Biochemist: The target is a DUF2325 domain-containing protein from Bacillota, possibly just one domain of it: MKQAIIYARGRKRGRLQEQIAICKLFAKCNGYRAVRVVCQTGSFPAIRKLACHSAENIIVASPSVLGSPAHFLARRTKFNLMGKRVLIATKEEVR

The starting binder is an antibody Fv, numbered sequentially along each chain: VH: QVQLKQSGAELMKPGASVKISCKATGYTFTKYWMEWVKQRPGHGLEWIGEINPKNGDTNYNEKFKGKATLTADTSSNTAYMQLSSLTSEDSAVYYCARENYVYKRGRYHFLMDFWGQGTSVTVSS VL: DIQLTQSPASLSASVGETVTITCRASGNIEGHLAWYQQKQGKSPQLLVYNANYLADGVPSRFSGSGSGTQYSLKINSLQPEDFGNYYCQHDLESPYTFGGGTKLELK

Here is the predicted structure of the unmutated complex.
Amino acid sequence: MKQAIIYARGRKRGRLQEQIAICKLFAKCNGYRAVRVVCQTGSFPAIRKLACHSAENIIVASPSVLGSPAHFLARRTKFNLMGKRVLIATKEEVR
Amino acid sequence: QVQLKQSGAELMKPGASVKISCKATGYTFTKYWMEWVKQRPGHGLEWIGEINPKNGDTNYNEKFKGKATLTADTSSNTAYMQLSSLTSEDSAVYYCARENYVYKRGRYHFLMDFWGQGTSVTVSS
Amino acid sequence: DIQLTQSPASLSASVGETVTITCRASGNIEGHLAWYQQKQGKSPQLLVYNANYLADGVPSRFSGSGSGTQYSLKINSLQPEDFGNYYCQHDLESPYTFGGGTKLELK
């Protein structure tokens, strides 16, 4: 089973919990093992922390977690060069 | 009525292997992950790992990799755990439990809502 | 791995008392904590999930609270059937570790 980090970022703790839950459901439905959850409030960077982890997959609830559209593309490209895949959690089946 | 019925107690010799079963009834077996938990007196509860019966995906606690092997048989709605190279440290009660998820108050929640009755494994010294 | 420390390890109380059991996590678990009751010779039973959601069929005298690294289970007006062992477990990230347990005994 592929290993993943869940990354959640926002200004409020309630939004972090929602992001974590969506990413965990995505991981369970798509064959990823969530081995680390990294949360931040306010501005970051946590890019070094994500890059240094051995897991090859980074799951975020939306592109905006990694910043503006331009920042998202740049950061995804940088992760890809490091052999890491950025995954956007889509809504999964809710029973 | 959701029910998880586990196989009976096992008395085993060191070095042997044992396979514990967990038969699910009262729900759609393939829609829920199955969790496995170890309980030794004096050591509390330990999470062993989980399996998705739909596709066989597994997620192990690193401590139990190489010790425990999780499988599922969708034709019999039964999950299995095999313990290999048994030692006295493997003497414990082992539980299966269903993991559910629900949507409440605007978010998803994960919960282990139904547990099997437990299977006692005793490894003779 | 995230470790959970329960306190107290044991607790004596009388029927009708209110008790609180605590669970401290070694890292922020963002409310991803469950509470279980285990009576002698029985399997664990879910009481609370996601810190403060009561499982179906659990009496309202049970309640969970907490955030970050500190969590509590409160039992109002203890009943004879409430004596037994209580465990917390987190499910933030793998592995999903348990606390060491709290034994609740009749005084």
């Amino acid at each position: 089973m592929k290993q993943a980090i869940i990354y959640a970022r926002g200004r409020k703790r309630g939004r972090l919990q929602e992001q974590i839950a969506i990413c965990k459901l995505f991981a369970k439905c798509n064959g990823y093992r969530a081995v680390r959850v990294v949360c931040q409030t306010g501005s970051f960077p946590a890019i070094r922390k994500l890059a240094c982890h051995s897991a090859e997959n980074i799951i975020v609830a939306s592109p905006s977690v990694l910043g503006s559209p331009a920042h998202f593309l740049a950061r995804r490209t940088k992760f890809n060069l490091m052999g890491k895949r950025v995954l956007i959690a889509t809504k999964e089946e809710v029973r | 009525q959701v029910q998880l019925k586990q196989s009976g107690a096992e008395l085993m010799k060191p070095g042997a292997s044992v396979k514990i079963s967990c038969k699910a009834t009262g729900y759609t077996f393939t829609k829920y992950w199955m969790e496995w938990v170890k309980q030794r007196p004096g050591h509390g509860l330990e999470w062993i790992g989980e399996i998705n019966p739909k596709n066989g995906d597994t997620n192990y606690n690193e401590k139990f990799k190489g010790k425990a092997t999780l499988t599922a048989d969708t034709s019999s709605n039964t999950a299995y755990m095999q313990l290999s190279s048994l030692t006295s440290e493997d003497s414990a009660v082992y539980y299966c439990a269903r993991e559910n998820y629900v949507y409440k108050r605007g978010r998803y929640h994960f919960l282990m809502d139904f547990w099997g009755q437990g299977t006692s494994v005793t490894v003779s010294s | 791995d995230i470790q959970l420390t329960q306190s107290p390890a044991s607790l004596s109380a009388s029927v009708g008392e209110t008790v609180t059991i605590t669970c401290r996590a070694s890292g922020n678990i963002e409310g991803h904590l469950a509470w279980y009751q285990q009576k002698q010779g029985k399997s664990p039973q879910l009481l609370v999930y996601n810190a403060n959601y009561l499982a179906d069929g659990v009496p309202s005298r049970f309640s969970g609270s907490g955030s970050g690294t500190q969590y509590s289970l409160k039992i109002n007006s203890l009943q004879p059937e409430d004596f037994g062992n209580y465990y917390c477990q987190h499910d933030l990230e793998s592995p999903y570790t348990f606390g060491g347990g709290t034994k609740l005994e009749l005084k």

How does it sit?

Structural biologist: It covers a target helix and the neighbouring strand. Heavy-chain CDR-H3 lies over target L25, with heavy-chain E50 and E99 pairing with target K28. The light chain surrounds target I20 and hydrogen-bonds to the strand's backbone. All structures and outcomes here are computed, so experiments could disagree.

Biochemist: Round one is heavy-chain T58S+Y108W. T58 grazes target M1, and Y108 rests on target I22, L25 and V94. Does this variant bind worse?

Structural biologist: Yes, far worse by prediction. No reliable pose emerges, so there are no new contacts to interpret. Tryptophan may be too bulky, but the mutations can't be separated.

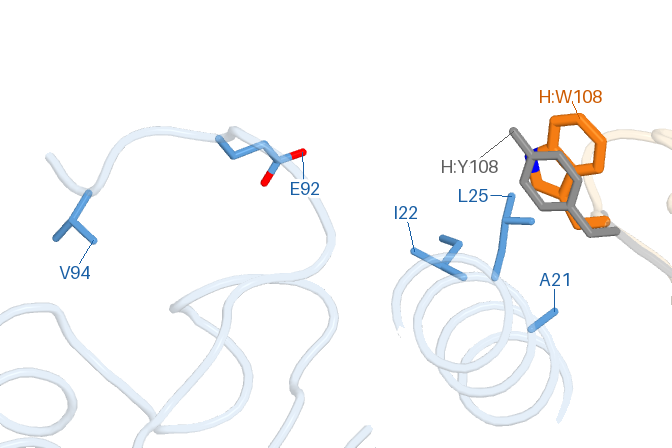
Heavy-chain Y108W near target I22, L25 and V94, with the old side chain gray, the new one orange and target residues blue. The close-ups each come from a single predicted structure, whose polar contacts are dashed; the text counts only contacts that most of the models share.

Biochemist: Next is heavy-chain R107Q + light-chain E30W. R107 hydrogen-bonds to target Q17. E30, in CDR-L1, pairs with target R13 and touches I20 and C39. What do you predict for engagement?

Structural biologist: Probably stronger engagement, and this becomes the current lead. Q107 only brushes target Q17 and E18. W30 gives up the salt bridge but lies against target R13, L16, I20 and C39, keeping a backbone hydrogen bond to Q17. A broad ring plausibly suits this largely nonpolar patch, though either mutation could contribute.

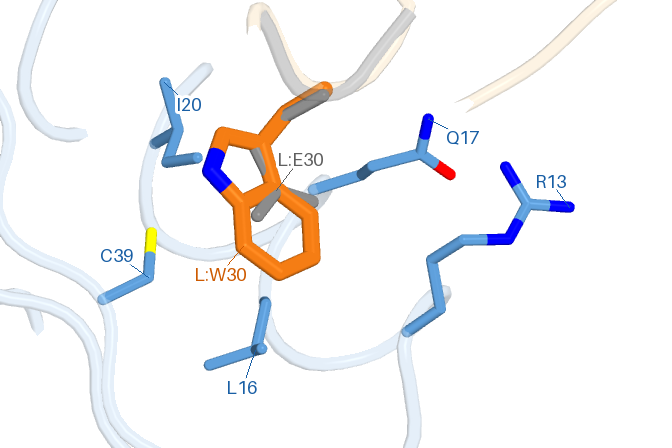
Light-chain E30W with target R13, L16, Q17, I20 and C39.

Biochemist: Heavy-chain Y101, in CDR-H3, touches target L25 and hydrogen-bonds to R95. Is complex formation favoured or disfavoured by Y101R?

Structural biologist: Neither, in the prediction. Arginine loses the target R95 contact but still reaches L25, where its aliphatic stem may substitute for the ring.

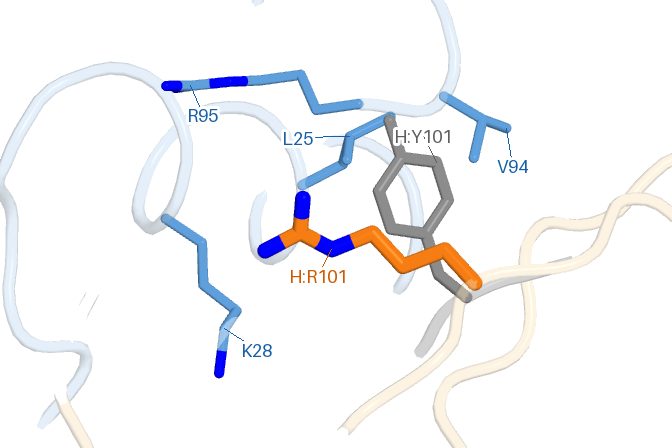
Heavy-chain Y101R with target L25, K28 and R95.

Biochemist: Its neighbour, heavy-chain N100, hardly meets target R95. Is N100D a worse binder?

Structural biologist: No, it is predicted to be equivalent. Aspartate forms a salt bridge with target R95, but pairing with a possibly mobile terminal residue may barely repay the cost of shedding water.

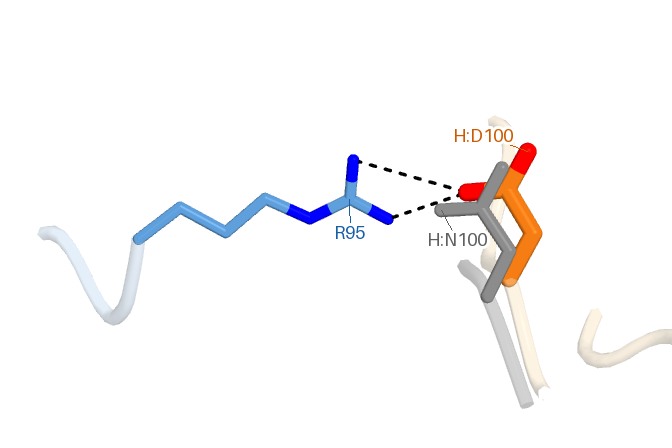
Heavy-chain N100D beside target R95.

Biochemist: Light-chain H32, in CDR-L1, sits against target I20. What should H32F do to engagement?

Structural biologist: Probably strengthen it, and it joins the current lead. Phenylalanine covers target I20, A21 and K24, while light-chain D91 loses its salt bridge to K24. A nonpolar ring likely fits these side chains, including the lysine's hydrocarbon stem, better than polar histidine.

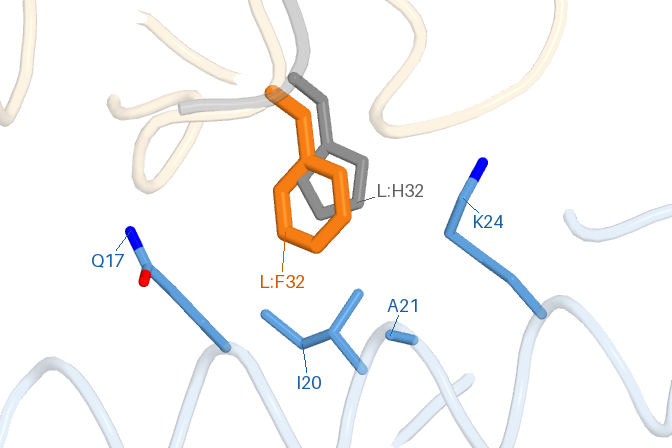
Light-chain H32F with target I20, A21 and K24.

Biochemist: Neither heavy-chain N55 nor Y103 has a lasting target contact in the current lead. Does N55D+Y103F favour the complex?

Structural biologist: Predicted formation is unaffected. Heavy-chain N59 picks up target M1, but both new residues stay off the target, which probably explains the tolerance.

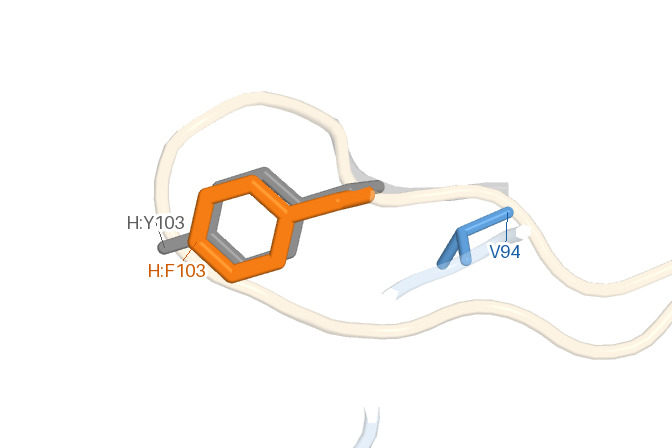
Heavy-chain Y103F near target V94.

Biochemist: Now heavy-chain E99I+Y108D. E99 pairs with target K28, and Y108 leans on target L25. Is binding worse?

Structural biologist: Yes, the predicted drop is large. I99 scarcely reaches target K28, and D108 trades L25 for a salt bridge with target K91. Heavy-chain Q107 and F110 also lose contact with target E18 and A21, respectively. Uncovering the leucine may be costly, but either mutation could be responsible.

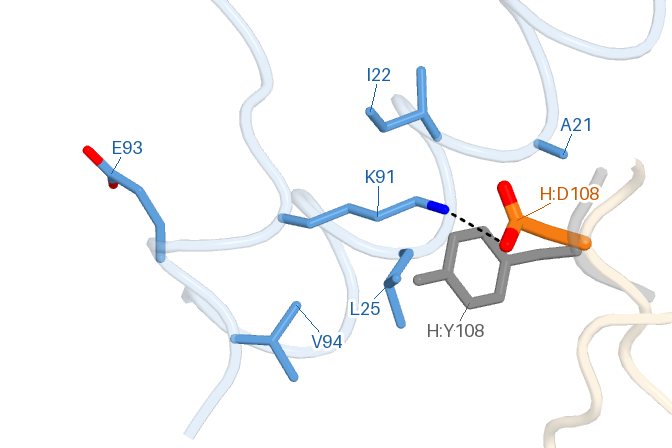
Heavy-chain Y108D with target L25, K91 and V94.

Biochemist: Light-chain L92, in CDR-L3, touches target I20 and V37. What is your forecast for L92I?

Structural biologist: Probably no change in engagement. Isoleucine keeps both contacts, as suits a similarly sized hydrocarbon, and heavy-chain Q107 picks up target Q17.

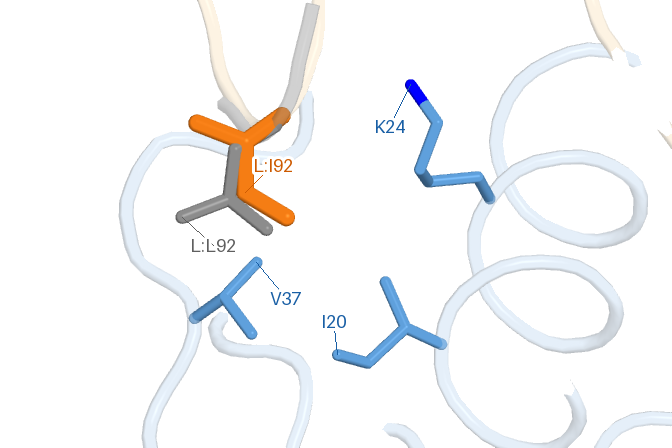
Light-chain L92I with target I20, K24 and V37.

Biochemist: Heavy-chain N59, in CDR-H2, lies against target R33. Does N59G favour or disfavour the complex?

Structural biologist: Neither, by prediction. Glycine just skims target M1 and R33, and heavy-chain F110 slips off target K28. The asparagine apparently contributes little.

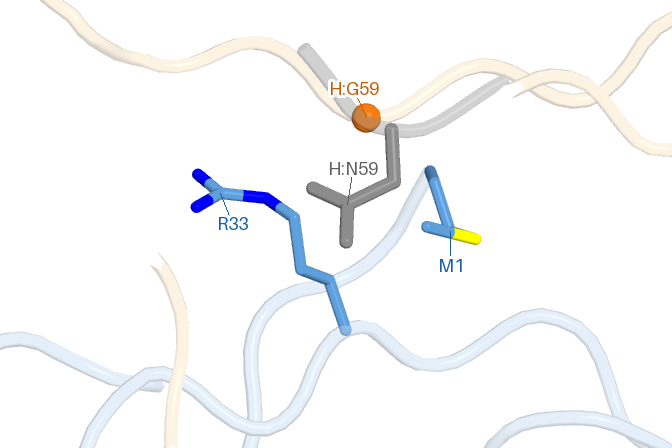
Heavy-chain N59G with target M1 and R33.

Biochemist: In the same loop, heavy-chain D57 touches target M1. Is D57E worse?

Structural biologist: No, predicted binding is level. Glutamate keeps both the charge and the contact, so the extra length seems unimportant.

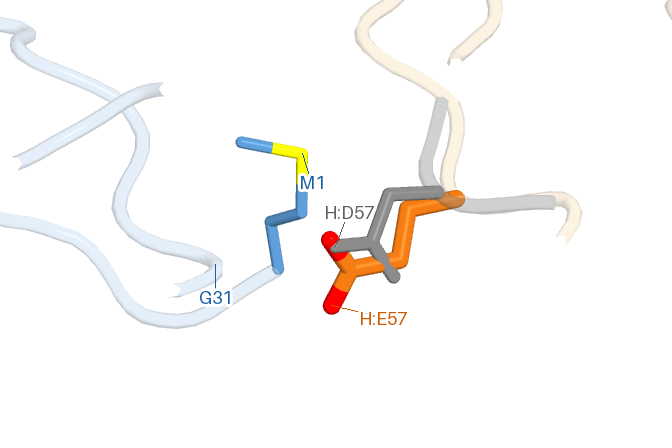
Heavy-chain D57E with target M1 and G31.

Biochemist: Consider heavy-chain D57Y+Y101L. D57 meets target M1, and Y101 now rests on target L25 and K28. What happens to engagement?

Structural biologist: Probably nothing. Y57 moves to target N30 and G31, while L101 retains only L25. Heavy-chain W33 loses target M1, but heavy-chain Q107 gains target Q17 and light-chain D91 pairs with target K24 again. These shifts may cancel, or each may matter little.

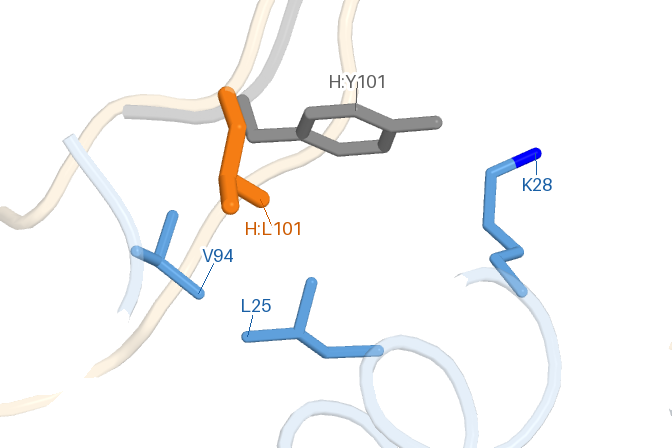
Heavy-chain Y101L with target L25, K28 and V94.

Biochemist: Heavy-chain E99D+Y101R changes the acid paired with target K28 and the ring on target L25 and K28. Favoured or disfavoured?

Structural biologist: Neither, in the model. D99 preserves the salt bridge and R101 touches target L25 and R95, though heavy-chain F110 loses target A21. Every residue tried at heavy-chain 101 reaches L25, which may be all that position needs.

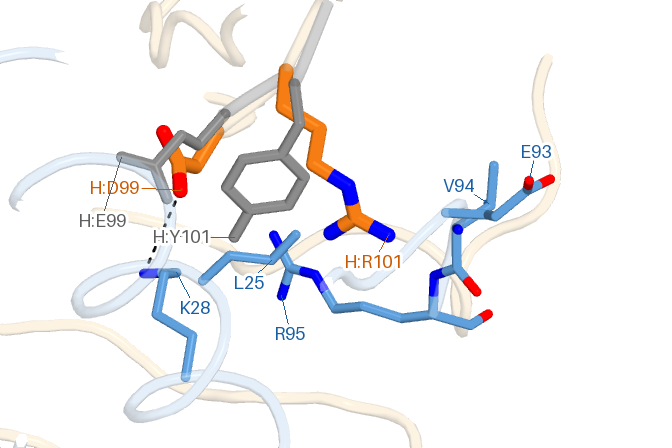
Heavy-chain E99D+Y101R with target L25, K28 and R95.

Biochemist: Heavy-chain E99G removes that partner of target K28 altogether. Is the variant worse?

Structural biologist: No, it is predicted to be comparable. Glycine makes no lasting contact, and the loop's contacts shift. Heavy-chain Y108 gains target E93 and V94, heavy-chain Q107 trades target E18 for A21, and heavy-chain F110 leaves target A21 and K24. The salt bridge looks dispensable, so its loss alone is unlikely to explain E99I+Y108D.

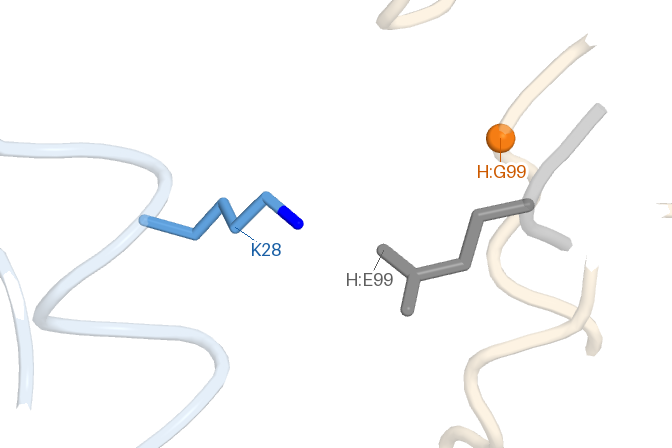
Heavy-chain E99G near target K28.

Biochemist: Light-chain W30E+F32H restores two starting residues. W30 covers target L16, I20 and C39, and F32 covers target I20, A21 and K24. What do you expect?

Structural biologist: Probably much weaker engagement. Salt bridges return between light-chain E30 and target R13, and between light-chain D91 and target K24. But E30 misses target L16, H32 touches only I20, and heavy-chain F110 loses target A21. Since heavy-chain Q107 is still present, the two light-chain rings together appear to drive the gains, likely by burying nonpolar surface.

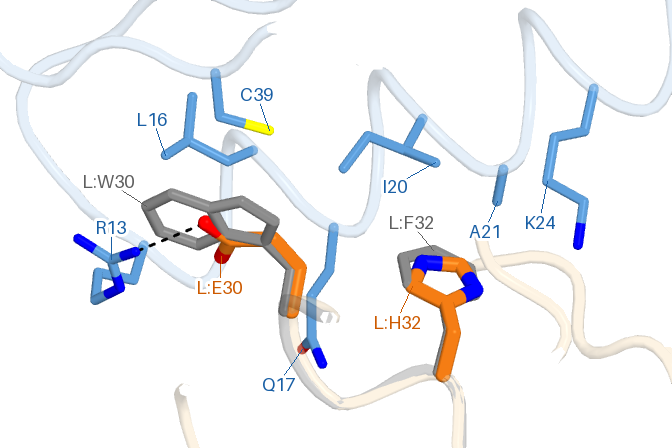
Light-chain W30E+F32H with target R13, L16, I20, A21 and K24.

Biochemist: Take heavy-chain Y101L + light-chain L92P. Y101 contacts target L25 and K28, and L92 contacts target I20 and V37. Is the complex favoured?

Structural biologist: It is predicted to be disfavoured. L101 keeps target L25, and P92 touches target I20, K24 and V37. K24 gains salt bridges from heavy-chain E99 and light-chain D91, but heavy-chain Q107, Y108 and F110 lose target E18, L25 and K28, respectively. Y101L was tolerated alongside D57Y, so I suspect proline's backbone constraint, without proof.

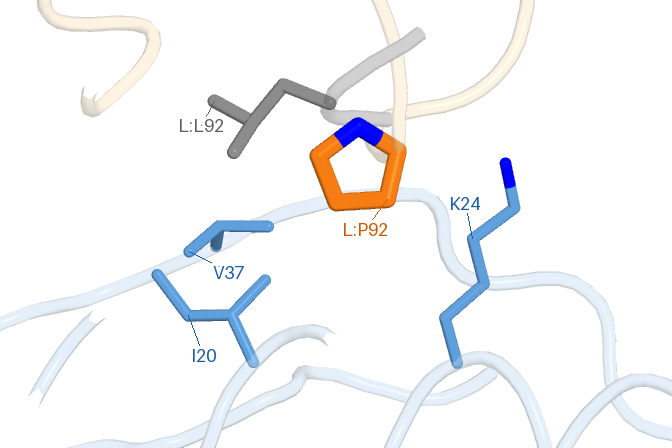
Light-chain L92P with target I20, K24 and V37.

Biochemist: Heavy-chain Y108 rests on target L25, and heavy-chain F110 spans target A21, K24, L25 and K28. Does Y108D+F110V bind worse?

Structural biologist: Yes, much worse by prediction. D108 still touches target L25, but V110 has no stable contact. Heavy-chain Q107 loses target E18, while light-chain D91 regains its salt bridge. Valine is probably too short to reach the helix, and aspartate is a poor partner for leucine, though their shares are unknown.

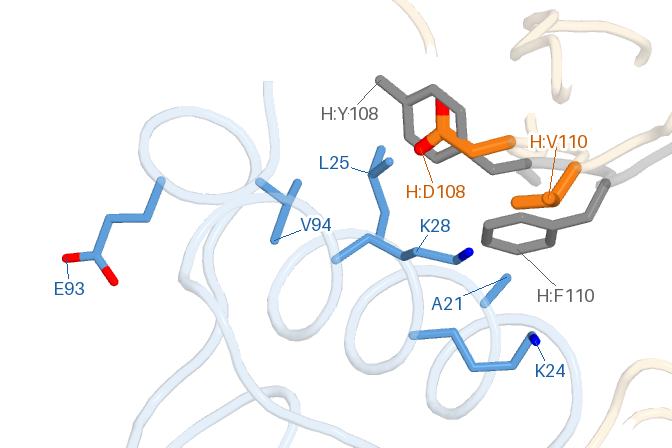
Heavy-chain Y108D+F110V with target A21, K24, L25 and K28.

Biochemist: In light-chain G31N+L92Y, the original glycine grazes target Q17 and the leucine sits on target I20 and V37. What is the consequence?

Structural biologist: Probably far weaker engagement. N31 still only grazes Q17, although light-chain N50 gains a hydrogen bond to it. Y92 leaves target I20 and contacts V37, hydrogen-bonding to its backbone. Light-chain E93 loses target V35, and light-chain S94 loses its backbone bond to target A34. Tyrosine may push CDR-L3 off the strand, but replacing glycine could also strain CDR-L1.

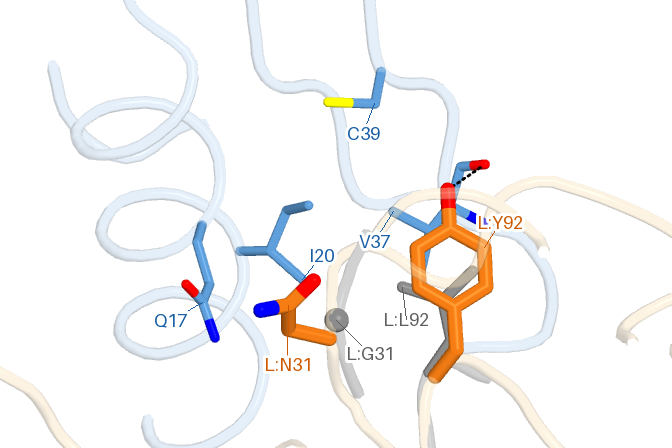
Light-chain G31N+L92Y with target Q17, I20 and V37.

Biochemist: Which design comes out best overall?

Structural biologist: The one carrying heavy-chain R107Q and light-chain E30W+H32F. It has a confidently modelled interface and is predicted to bind far better than the start: VH: QVQLKQSGAELMKPGASVKISCKATGYTFTKYWMEWVKQRPGHGLEWIGEINPKNGDTNYNEKFKGKATLTADTSSNTAYMQLSSLTSEDSAVYYCARENYVYKRGQYHFLMDFWGQGTSVTVSS VL: DIQLTQSPASLSASVGETVTITCRASGNIWGFLAWYQQKQGKSPQLLVYNANYLADGVPSRFSGSGSGTQYSLKINSLQPEDFGNYYCQHDLESPYTFGGGTKLELK

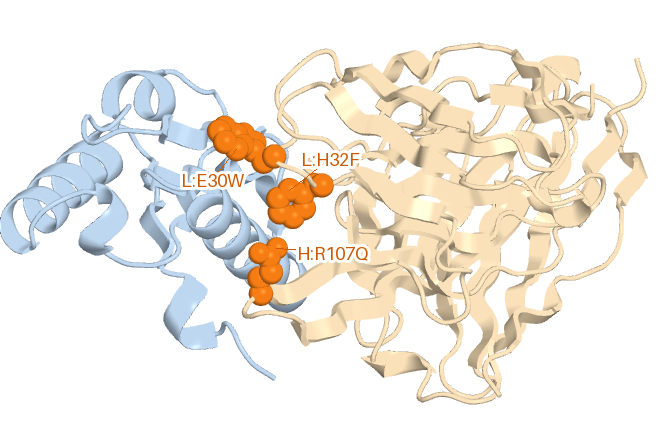
The final complex, with the target pale blue, the binder pale orange and side chains that differ from the start as orange spheres.

Biochemist: So what does this target want from a binder?

Structural biologist: The predictions favour nonpolar coverage of its helix. That means aromatic rings at light-chain 30 and 32, over target L16, I20, A21, K24 and C39, with the clearest single-mutation evidence for F32. Light-chain 92 suits leucine or isoleucine against target I20 and V37, beside the backbone hydrogen bonds from CDR-L3 to the strand. Heavy-chain Y108 and F110 look worth keeping around target L25, although they were only changed in paired mutations.

Heavy-chain 57, 59, 99 and 101 tolerate varied side chains, and adding a salt bridge to target R95 brings no predicted gain. The predictions argue against trading the rings for small or charged residues, even when salt bridges appear in return. Less certainly, they discourage tryptophan at heavy-chain 108 and proline or tyrosine at light-chain 92.